The surface this binder covers has a helical face of greasy and polar side chains, with neighbouring strands, a small turn and several aromatic rings. It belongs to a Knr4/Smi1-like domain-containing protein from Bacillales.

The target sequence, possibly one domain of that protein: MRKIKFISRYNKRPVLEDDFDKLEKTIEKKLPDSYIEFYEFSNGGAPEENTIYDEDEEVFNISFLYPLLAKETESSISENVLFMIKQNVLGDDLHIPFGEDGSGNILYLDFNFKEPAVCACFFDEPDEEAELPYTHIDIADNLFEFLEMLEEYREE

The starting minibinder, 76 residues long: GKQFFPIFDLMTLVMKMVQDPDLSPDDDAFFKALPESARDYLRESIAYLREQGNTDPGSAHKVAKRAHELIEEAQQ

All structures and binding effects here are computed, and none has been measured. The binder's first helix lies against target Asn80, Phe83 and Met84, while its fourth reaches target Ser103, Phe123 and Tyr134. Each mutant changes only the binder and is compared with the parent sequence, the best design so far. Its substitutions carry forward only after a predicted gain.

## Mutant 1

What comes of phenylalanine 5 to histidine, isoleucine 7 to leucine and phenylalanine 30 to tryptophan? First-helix Ile7 rests on the target's Ser103–Gly104 turn, its backbone hydrogen-bonded to Glu100. Binder Phe5, in the opening loop, and Phe30, in the second helix, lack lasting target contacts.

Prediction: A loss. Leu7 still meets the turn but drops the backbone bond, a possible cause. His5 grazes target Phe64, and Trp30 finds no partner.

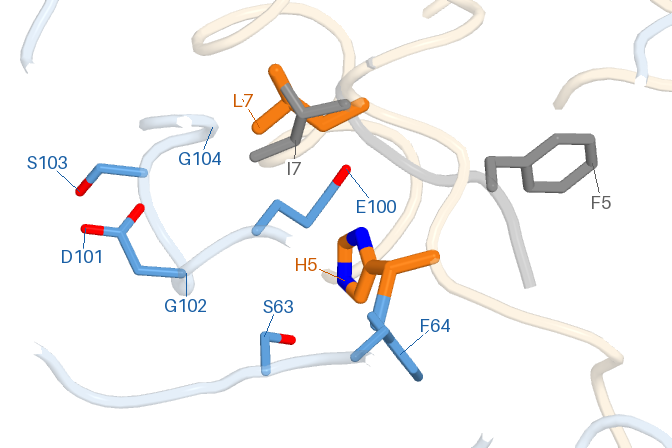
Isoleucine 7 to leucine and phenylalanine 5 to histidine near target Phe64 and Glu100, with old side chains gray, new ones orange and the target blue. Throughout, dashed lines are the polar contacts of just the one model drawn; the discussion ignores those that don't recur across predictions.

## Mutant 2

In the first helix, Thr12 touches target Asn80 and Phe83, and Gln19 hydrogen-bonds to target Gln87. How do threonine 12 to asparagine and glutamine 19 to histidine fare?

Prediction: Binding is expected to weaken. His19 preserves its bond, but Asn12 trades target Phe83 for Met84, and binder Lys16 stops bonding to target Asn80. A polar amide probably suits this greasy patch poorly.

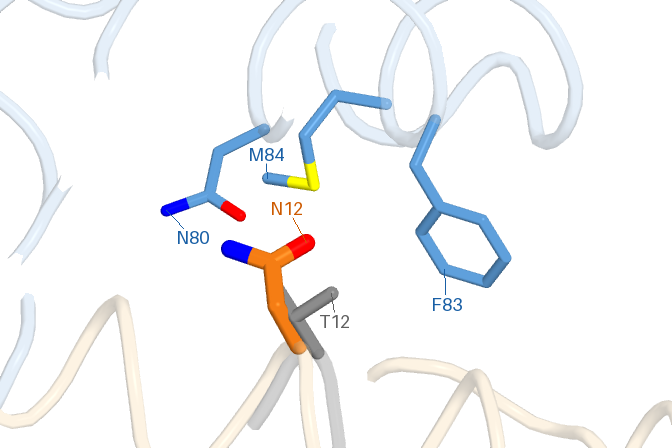
Threonine 12 to asparagine beside target Asn80, Phe83 and Met84.

## Mutant 3

What about isoleucine 7 to threonine, phenylalanine 8 to glutamine and phenylalanine 30 to alanine? Ile7 covers the turn, Phe30 is off the interface, and first-helix Phe8 nestles among target Tyr66, Asn80, Val81, Met84, Pro97 and Ile106.

Prediction: Together they bring a loss. Thr7 keeps its contacts, but Gln8 loses target Asn80, Val81 and Pro97. Burying an amide in this largely hydrophobic pocket is probably costly.

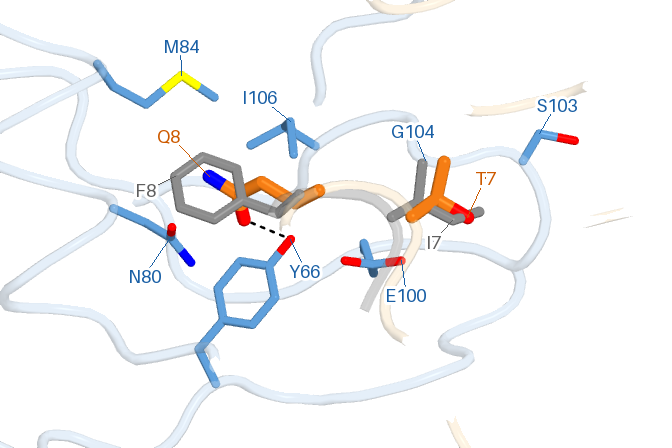
Phenylalanine 8 to glutamine and isoleucine 7 to threonine near target Tyr66, Met84 and Ser103.

## Mutant 4

Loop residue Pro6 touches target Phe64, Thr12 meets target Asn80 and Phe83, and fourth-helix Lys65 leans on target Ser103. What follows from proline 6 to leucine, threonine 12 to valine and lysine 65 to arginine?

Prediction: Little changes. Leu6 adds target Tyr66 and Glu100, and Arg65 forms a salt bridge with target Asp124. Binder Lys16 loses its hydrogen bond, perhaps offsetting these additions.

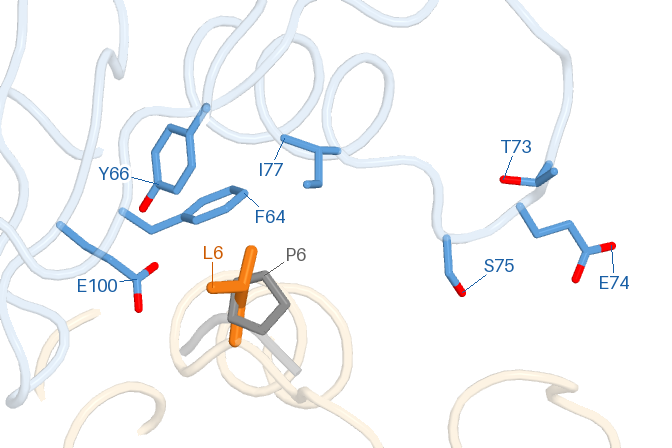
Proline 6 to leucine beside target Phe64, Tyr66 and Glu100.

## Mutant 5

With Ile7 on the turn and Gln19 bonded to target Gln87, what do isoleucine 7 to tyrosine and glutamine 19 to methionine do?

Prediction: The pair gives a loss. Met19 touches target Gln87 without hydrogen-bonding, Tyr7 adds bulk but no partners, and binder Phe8 leaves target Ile106. Any of these could contribute.

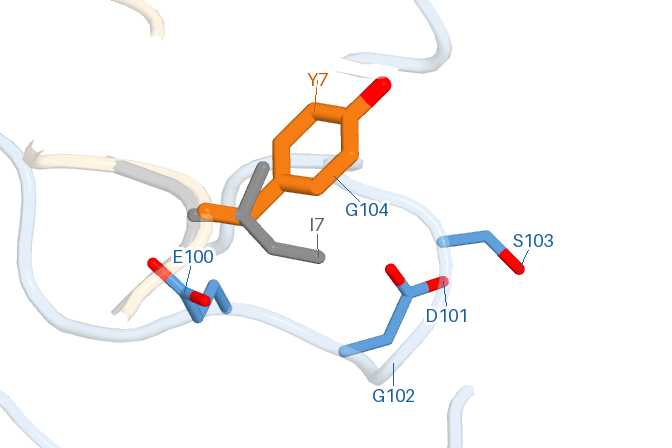
Isoleucine 7 to tyrosine against target Glu100, Ser103 and Gly104.

## Mutant 6

Binder Phe5 has no regular partner, while Lys65 touches target Ser103. What happens with phenylalanine 5 to leucine and lysine 65 to phenylalanine?

Prediction: Modelled binding holds level. Leu5 stays free and Phe65 still meets target Ser103, suggesting that this contact needs no positive charge.

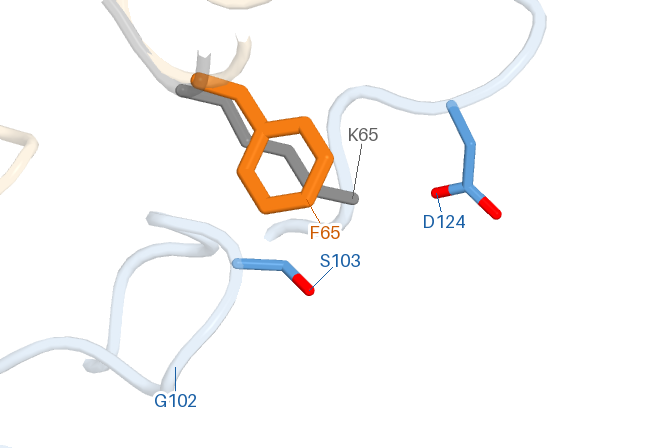
Lysine 65 to phenylalanine near target Ser103 and Asp124.

## Mutant 7

How do phenylalanine 8 to tyrosine and aspartate 9 to glutamate play out? Phe8 fills the pocket, and neighbouring Asp9 touches target Ser75 and hydrogen-bonds to Asn80.

Prediction: A loss results. Tyr8 gives up target Val81, Pro97 and Ile106, and Glu9 loses the hydrogen bond. Both side chains may be too long for their sites.

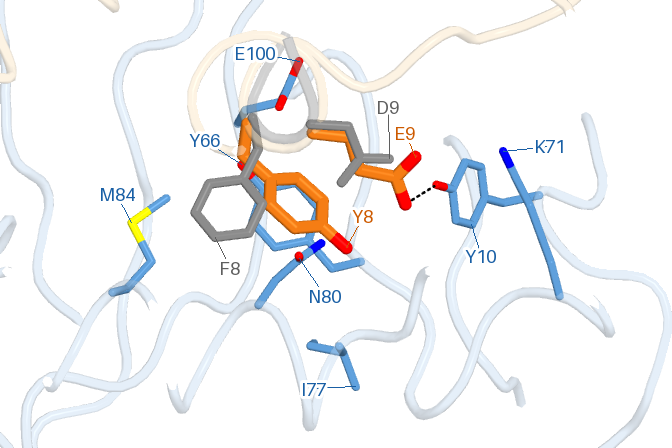
Phenylalanine 8 to tyrosine and aspartate 9 to glutamate near target Tyr66, Asn80 and Met84.

## Mutant 8

Ile7 sits on the turn, and first-helix Met11 spans target Met84 and Phe123. What is the effect of isoleucine 7 to valine and methionine 11 to leucine?

Prediction: Neither gain nor loss is evident. Val7 retains its contacts, while Leu11 keeps only target Phe123. Similar hydrophobic side chains appear adequate here.

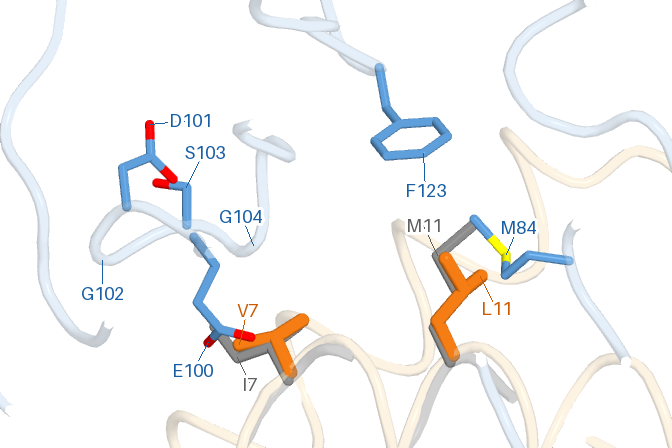
Isoleucine 7 to valine and methionine 11 to leucine near target Met84, Ser103 and Phe123.

## Mutant 9

What of isoleucine 7 to lysine and glycine 58 to alanine? Ile7 covers the turn, and the backbone of fourth-helix Gly58 hydrogen-bonds to target Tyr134.

Prediction: Computed binding declines, although Lys7 adds a salt bridge to target Glu100 and a hydrogen bond to Gly102. Ala58 loses the backbone bond, perhaps because its methyl group obstructs a close approach.

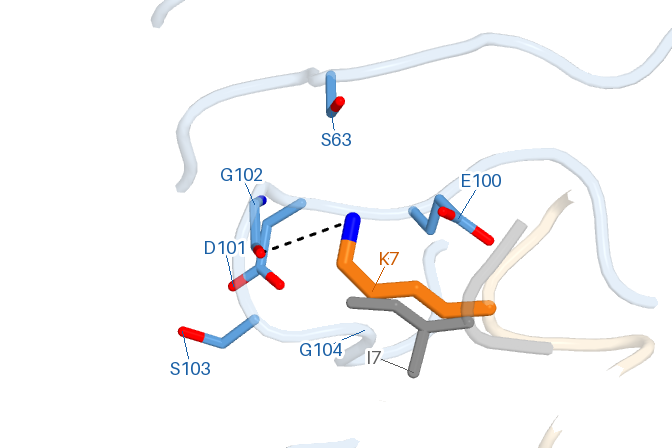
Isoleucine 7 to lysine beside target Glu100 and Gly102.

## Mutant 10

Asp9 meets target Ser75 and Asn80, Thr12 meets target Asn80 and Phe83, and Phe30 lies off the interface. Where do aspartate 9 to serine, threonine 12 to valine and phenylalanine 30 to leucine lead?

Prediction: To a gain, and all three enter the parent sequence. Ser9 still bonds to target Asn80, Val12 adds target Met84, and binder Asp26 and Pro57 reach target Thr73 and Tyr134, respectively. Valine plausibly suits the greasy patch, but mutant 4 also carried it without benefit, so the credit is unresolved.

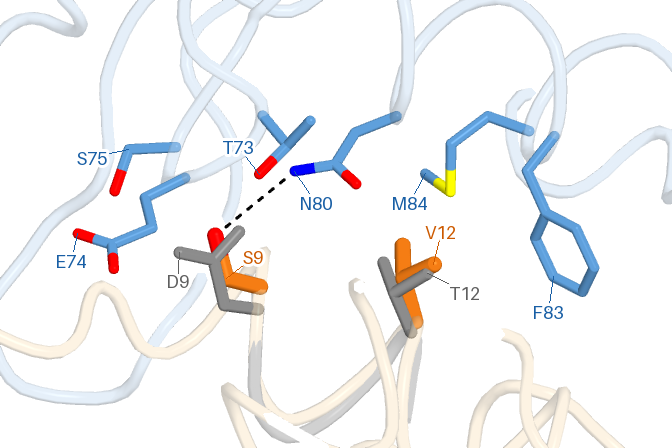
Threonine 12 to valine and aspartate 9 to serine near target Asn80, Phe83 and Met84.

## Mutant 11

What comes of phenylalanine 4 to serine, serine 9 to aspartate and methionine 11 to asparagine? Loop residue Phe4 lies against target Tyr10 and Phe64, Ser9 bonds to target Asn80, and Met11 touches target Phe123.

Prediction: A large loss. Asp9 keeps the bond, but Ser4 disengages and Asn11 only skims the surface. Removing hydrophobic cover from the target's rings is the likely cost.

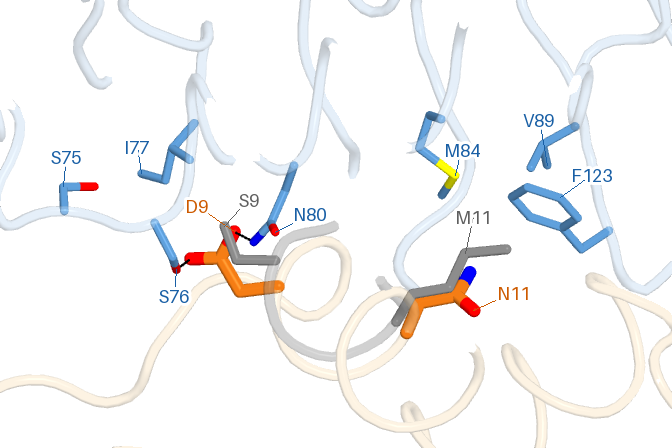
Serine 9 to aspartate and methionine 11 to asparagine near target Asn80, Met84 and Phe123.

## Mutant 12

Binder Ile7 and Lys65 both touch target Ser103, the lysine now with a hydrogen bond. How do isoleucine 7 to threonine and lysine 65 to isoleucine fare?

Prediction: Modelled binding falls sharply. Thr7 leaves target Ser103 and Ile65 scarcely reaches it, so the turn probably loses support from both helices.

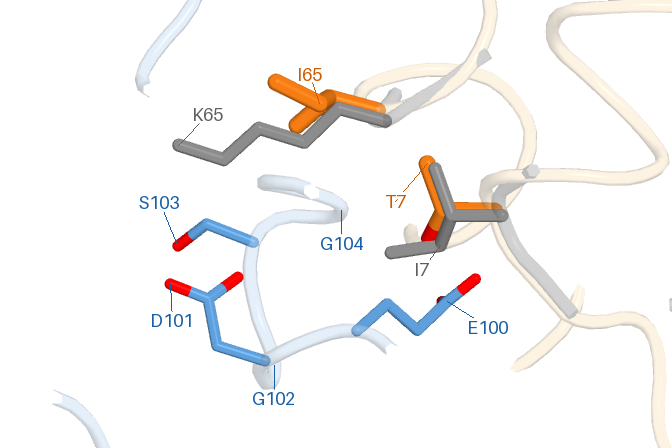
Isoleucine 7 to threonine and lysine 65 to isoleucine around target Ser103 and Gly104.

## Mutant 13

What about phenylalanine 5 to valine and histidine 61 to asparagine? Phe5 remains unengaged, while fourth-helix His61 bonds to the backbone of target Ser103 and Gly104 and touches Phe123.

Prediction: A gain, making this the parent sequence. Asn61 keeps the bond to target Gly104 and the Phe123 contact, Val5 stays free, and binder Ile7 now also presses against target Glu100. The smaller amide may fit more comfortably, though the contacts give no clear explanation.

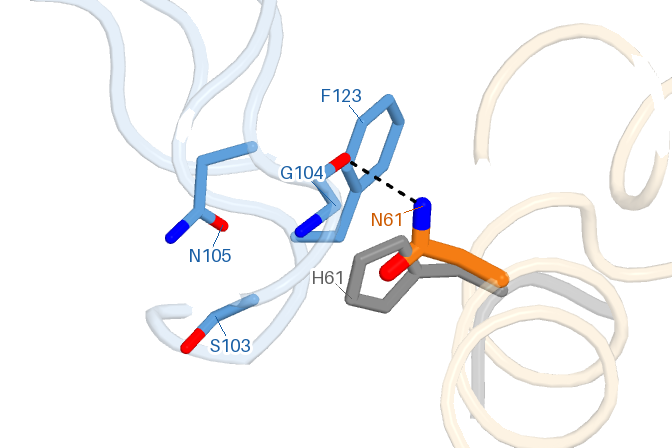
Histidine 61 to asparagine beside target Ser103, Gly104 and Phe123.

## Mutant 14

Val12 touches target Asn80, Phe83 and Met84, and Asn61 bonds to target Gly104. What do valine 12 to proline and asparagine 61 to phenylalanine do?

Prediction: The loss is large. Pro12 retains only target Phe83 and may distort its helix. Phe61 contacts target Gly104, Phe123 and Asp124 without the hydrogen bond, and binder Asp56 and Lys65 lose theirs too.

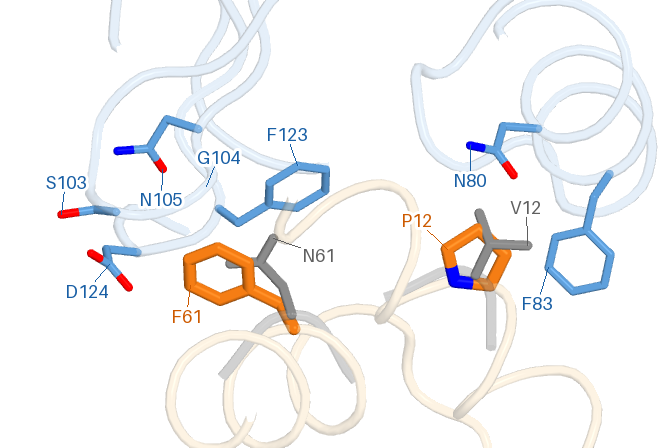
Asparagine 61 to phenylalanine and valine 12 to proline near target Phe83, Gly104 and Phe123.

## Mutant 15

With Ser9 now just brushing target Ser75 and Asn80, and Asn61 bonded to target Gly104, what follows from serine 9 to aspartate and asparagine 61 to histidine?

Prediction: These reversions yield a loss, despite restoring bonds to target Asn80 and Ser103. Binder Ile7, Pro57 and Lys65 each shed an interaction, which may outweigh that recovery.

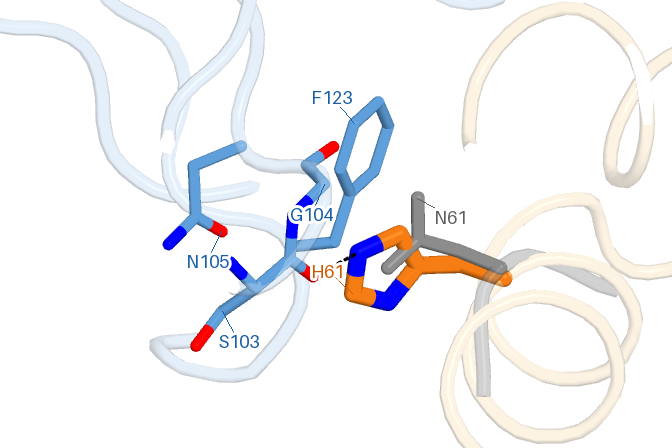
Asparagine 61 to histidine beside target Ser103, Gly104 and Phe123.

## Mutant 16

How do phenylalanine 8 to leucine and serine 9 to aspartate play out? Phe8 contacts target Tyr66, Asn80, Met84, Pro97 and Ile106, while Ser9 hardly engages.

Prediction: They deliver a gain and join the parent sequence. Leu8 exchanges target Pro97 and Ile106 for Ile77 and Val81. Asp9 bonds to target Asn80 and, like binder Pro6, touches target Ile77. Leucine may let this segment settle against the target's helix, though neither substitution is tested alone.

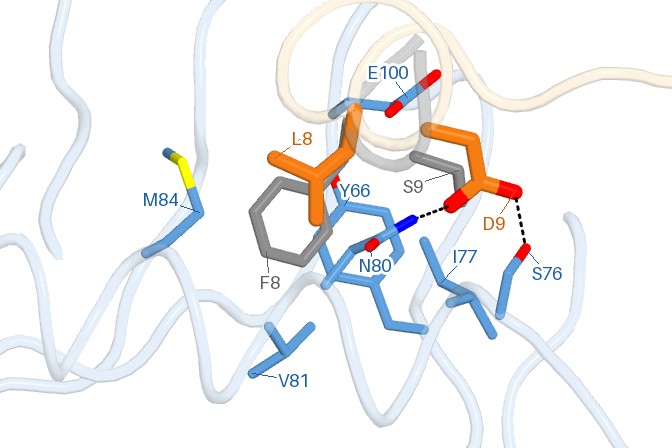
Phenylalanine 8 to leucine and serine 9 to aspartate near target Ile77, Asn80 and Val81.

## Mutant 17

Leu8 occupies the pocket, Val12 covers the greasy patch, and loop residue Asp56 bonds to target Tyr134. What happens with leucine 8 to isoleucine, valine 12 to leucine and aspartate 56 to glutamate?

Prediction: Expected binding drops. Leu12 keeps its partners, but Ile8 loses target Ile77, Asn80 and Val81, and binder Asp9 and Glu56 lack the earlier hydrogen bonds. Branching at position 8 and length at 56 may both matter.

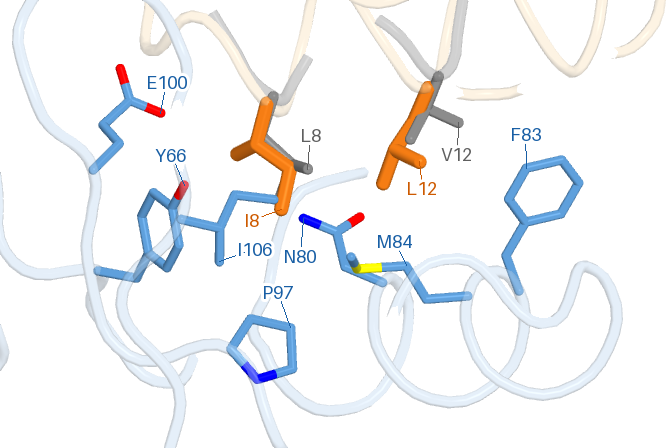
Leucine 8 to isoleucine and valine 12 to leucine near target Tyr66, Phe83 and Met84.

## Mutant 18

What is the effect of isoleucine 7 to histidine and leucine 8 to phenylalanine? Ile7 lies along target Glu100 and the turn, and Leu8 reaches target Ile77 in the pocket.

Prediction: A steep loss. His7 bonds to target Gly102 but gives up side-chain packing against Glu100, while Phe8 swaps target Ile77 for Pro97. Two adjacent rings may fit less snugly than the aliphatic pair.

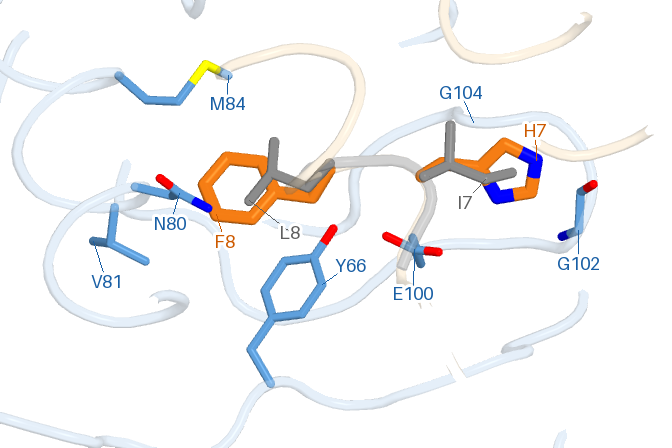
Leucine 8 to phenylalanine and isoleucine 7 to histidine near target Tyr66, Met84 and Gly102.

## What the target wants

Mutant 16 is the best design overall, with a confidently modelled interface and a large predicted gain over the start. It carries phenylalanine 5 to valine, phenylalanine 8 to leucine, threonine 12 to valine, phenylalanine 30 to leucine and histidine 61 to asparagine, with position 9 back at aspartate.

Its sequence: GKQFVPILDLMVLVMKMVQDPDLSPDDDALFKALPESARDYLRESIAYLREQGNTDPGSANKVAKRAHELIEEAQQ

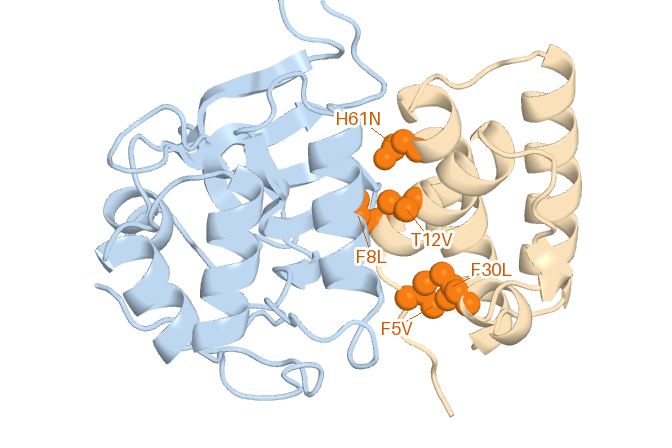
The final complex, with the target pale blue, the binder pale orange and side chains that differ from the start as orange spheres.

Substitutions always come in groups here, so preferences at single positions are inferences. The predictions favor a hydrophobic face on the binder's first helix: isoleucine or valine at 7 on the turn, leucine at 8 in the pocket, methionine or leucine at 11 against target Phe123, and valine at 12 against target Phe83 and Met84. Binder Phe4 and Met15 extend this cover.

Around that core, they favor hydrogen bonds from binder Asp9 to target Asn80, Gln19 to target Gln87, Asn61 to target Gly104, and Asp56 and Gly58 to target Tyr134. Position 65 appears to need reach to target Ser103 more than charge.

They disfavor small polar residues at 4 and 11, glutamine or tyrosine at 8, rings at 7, proline or asparagine at 12, and phenylalanine at 61. No added salt bridge comes with a predicted gain, so close packing and existing hydrogen bonds look like the better priorities.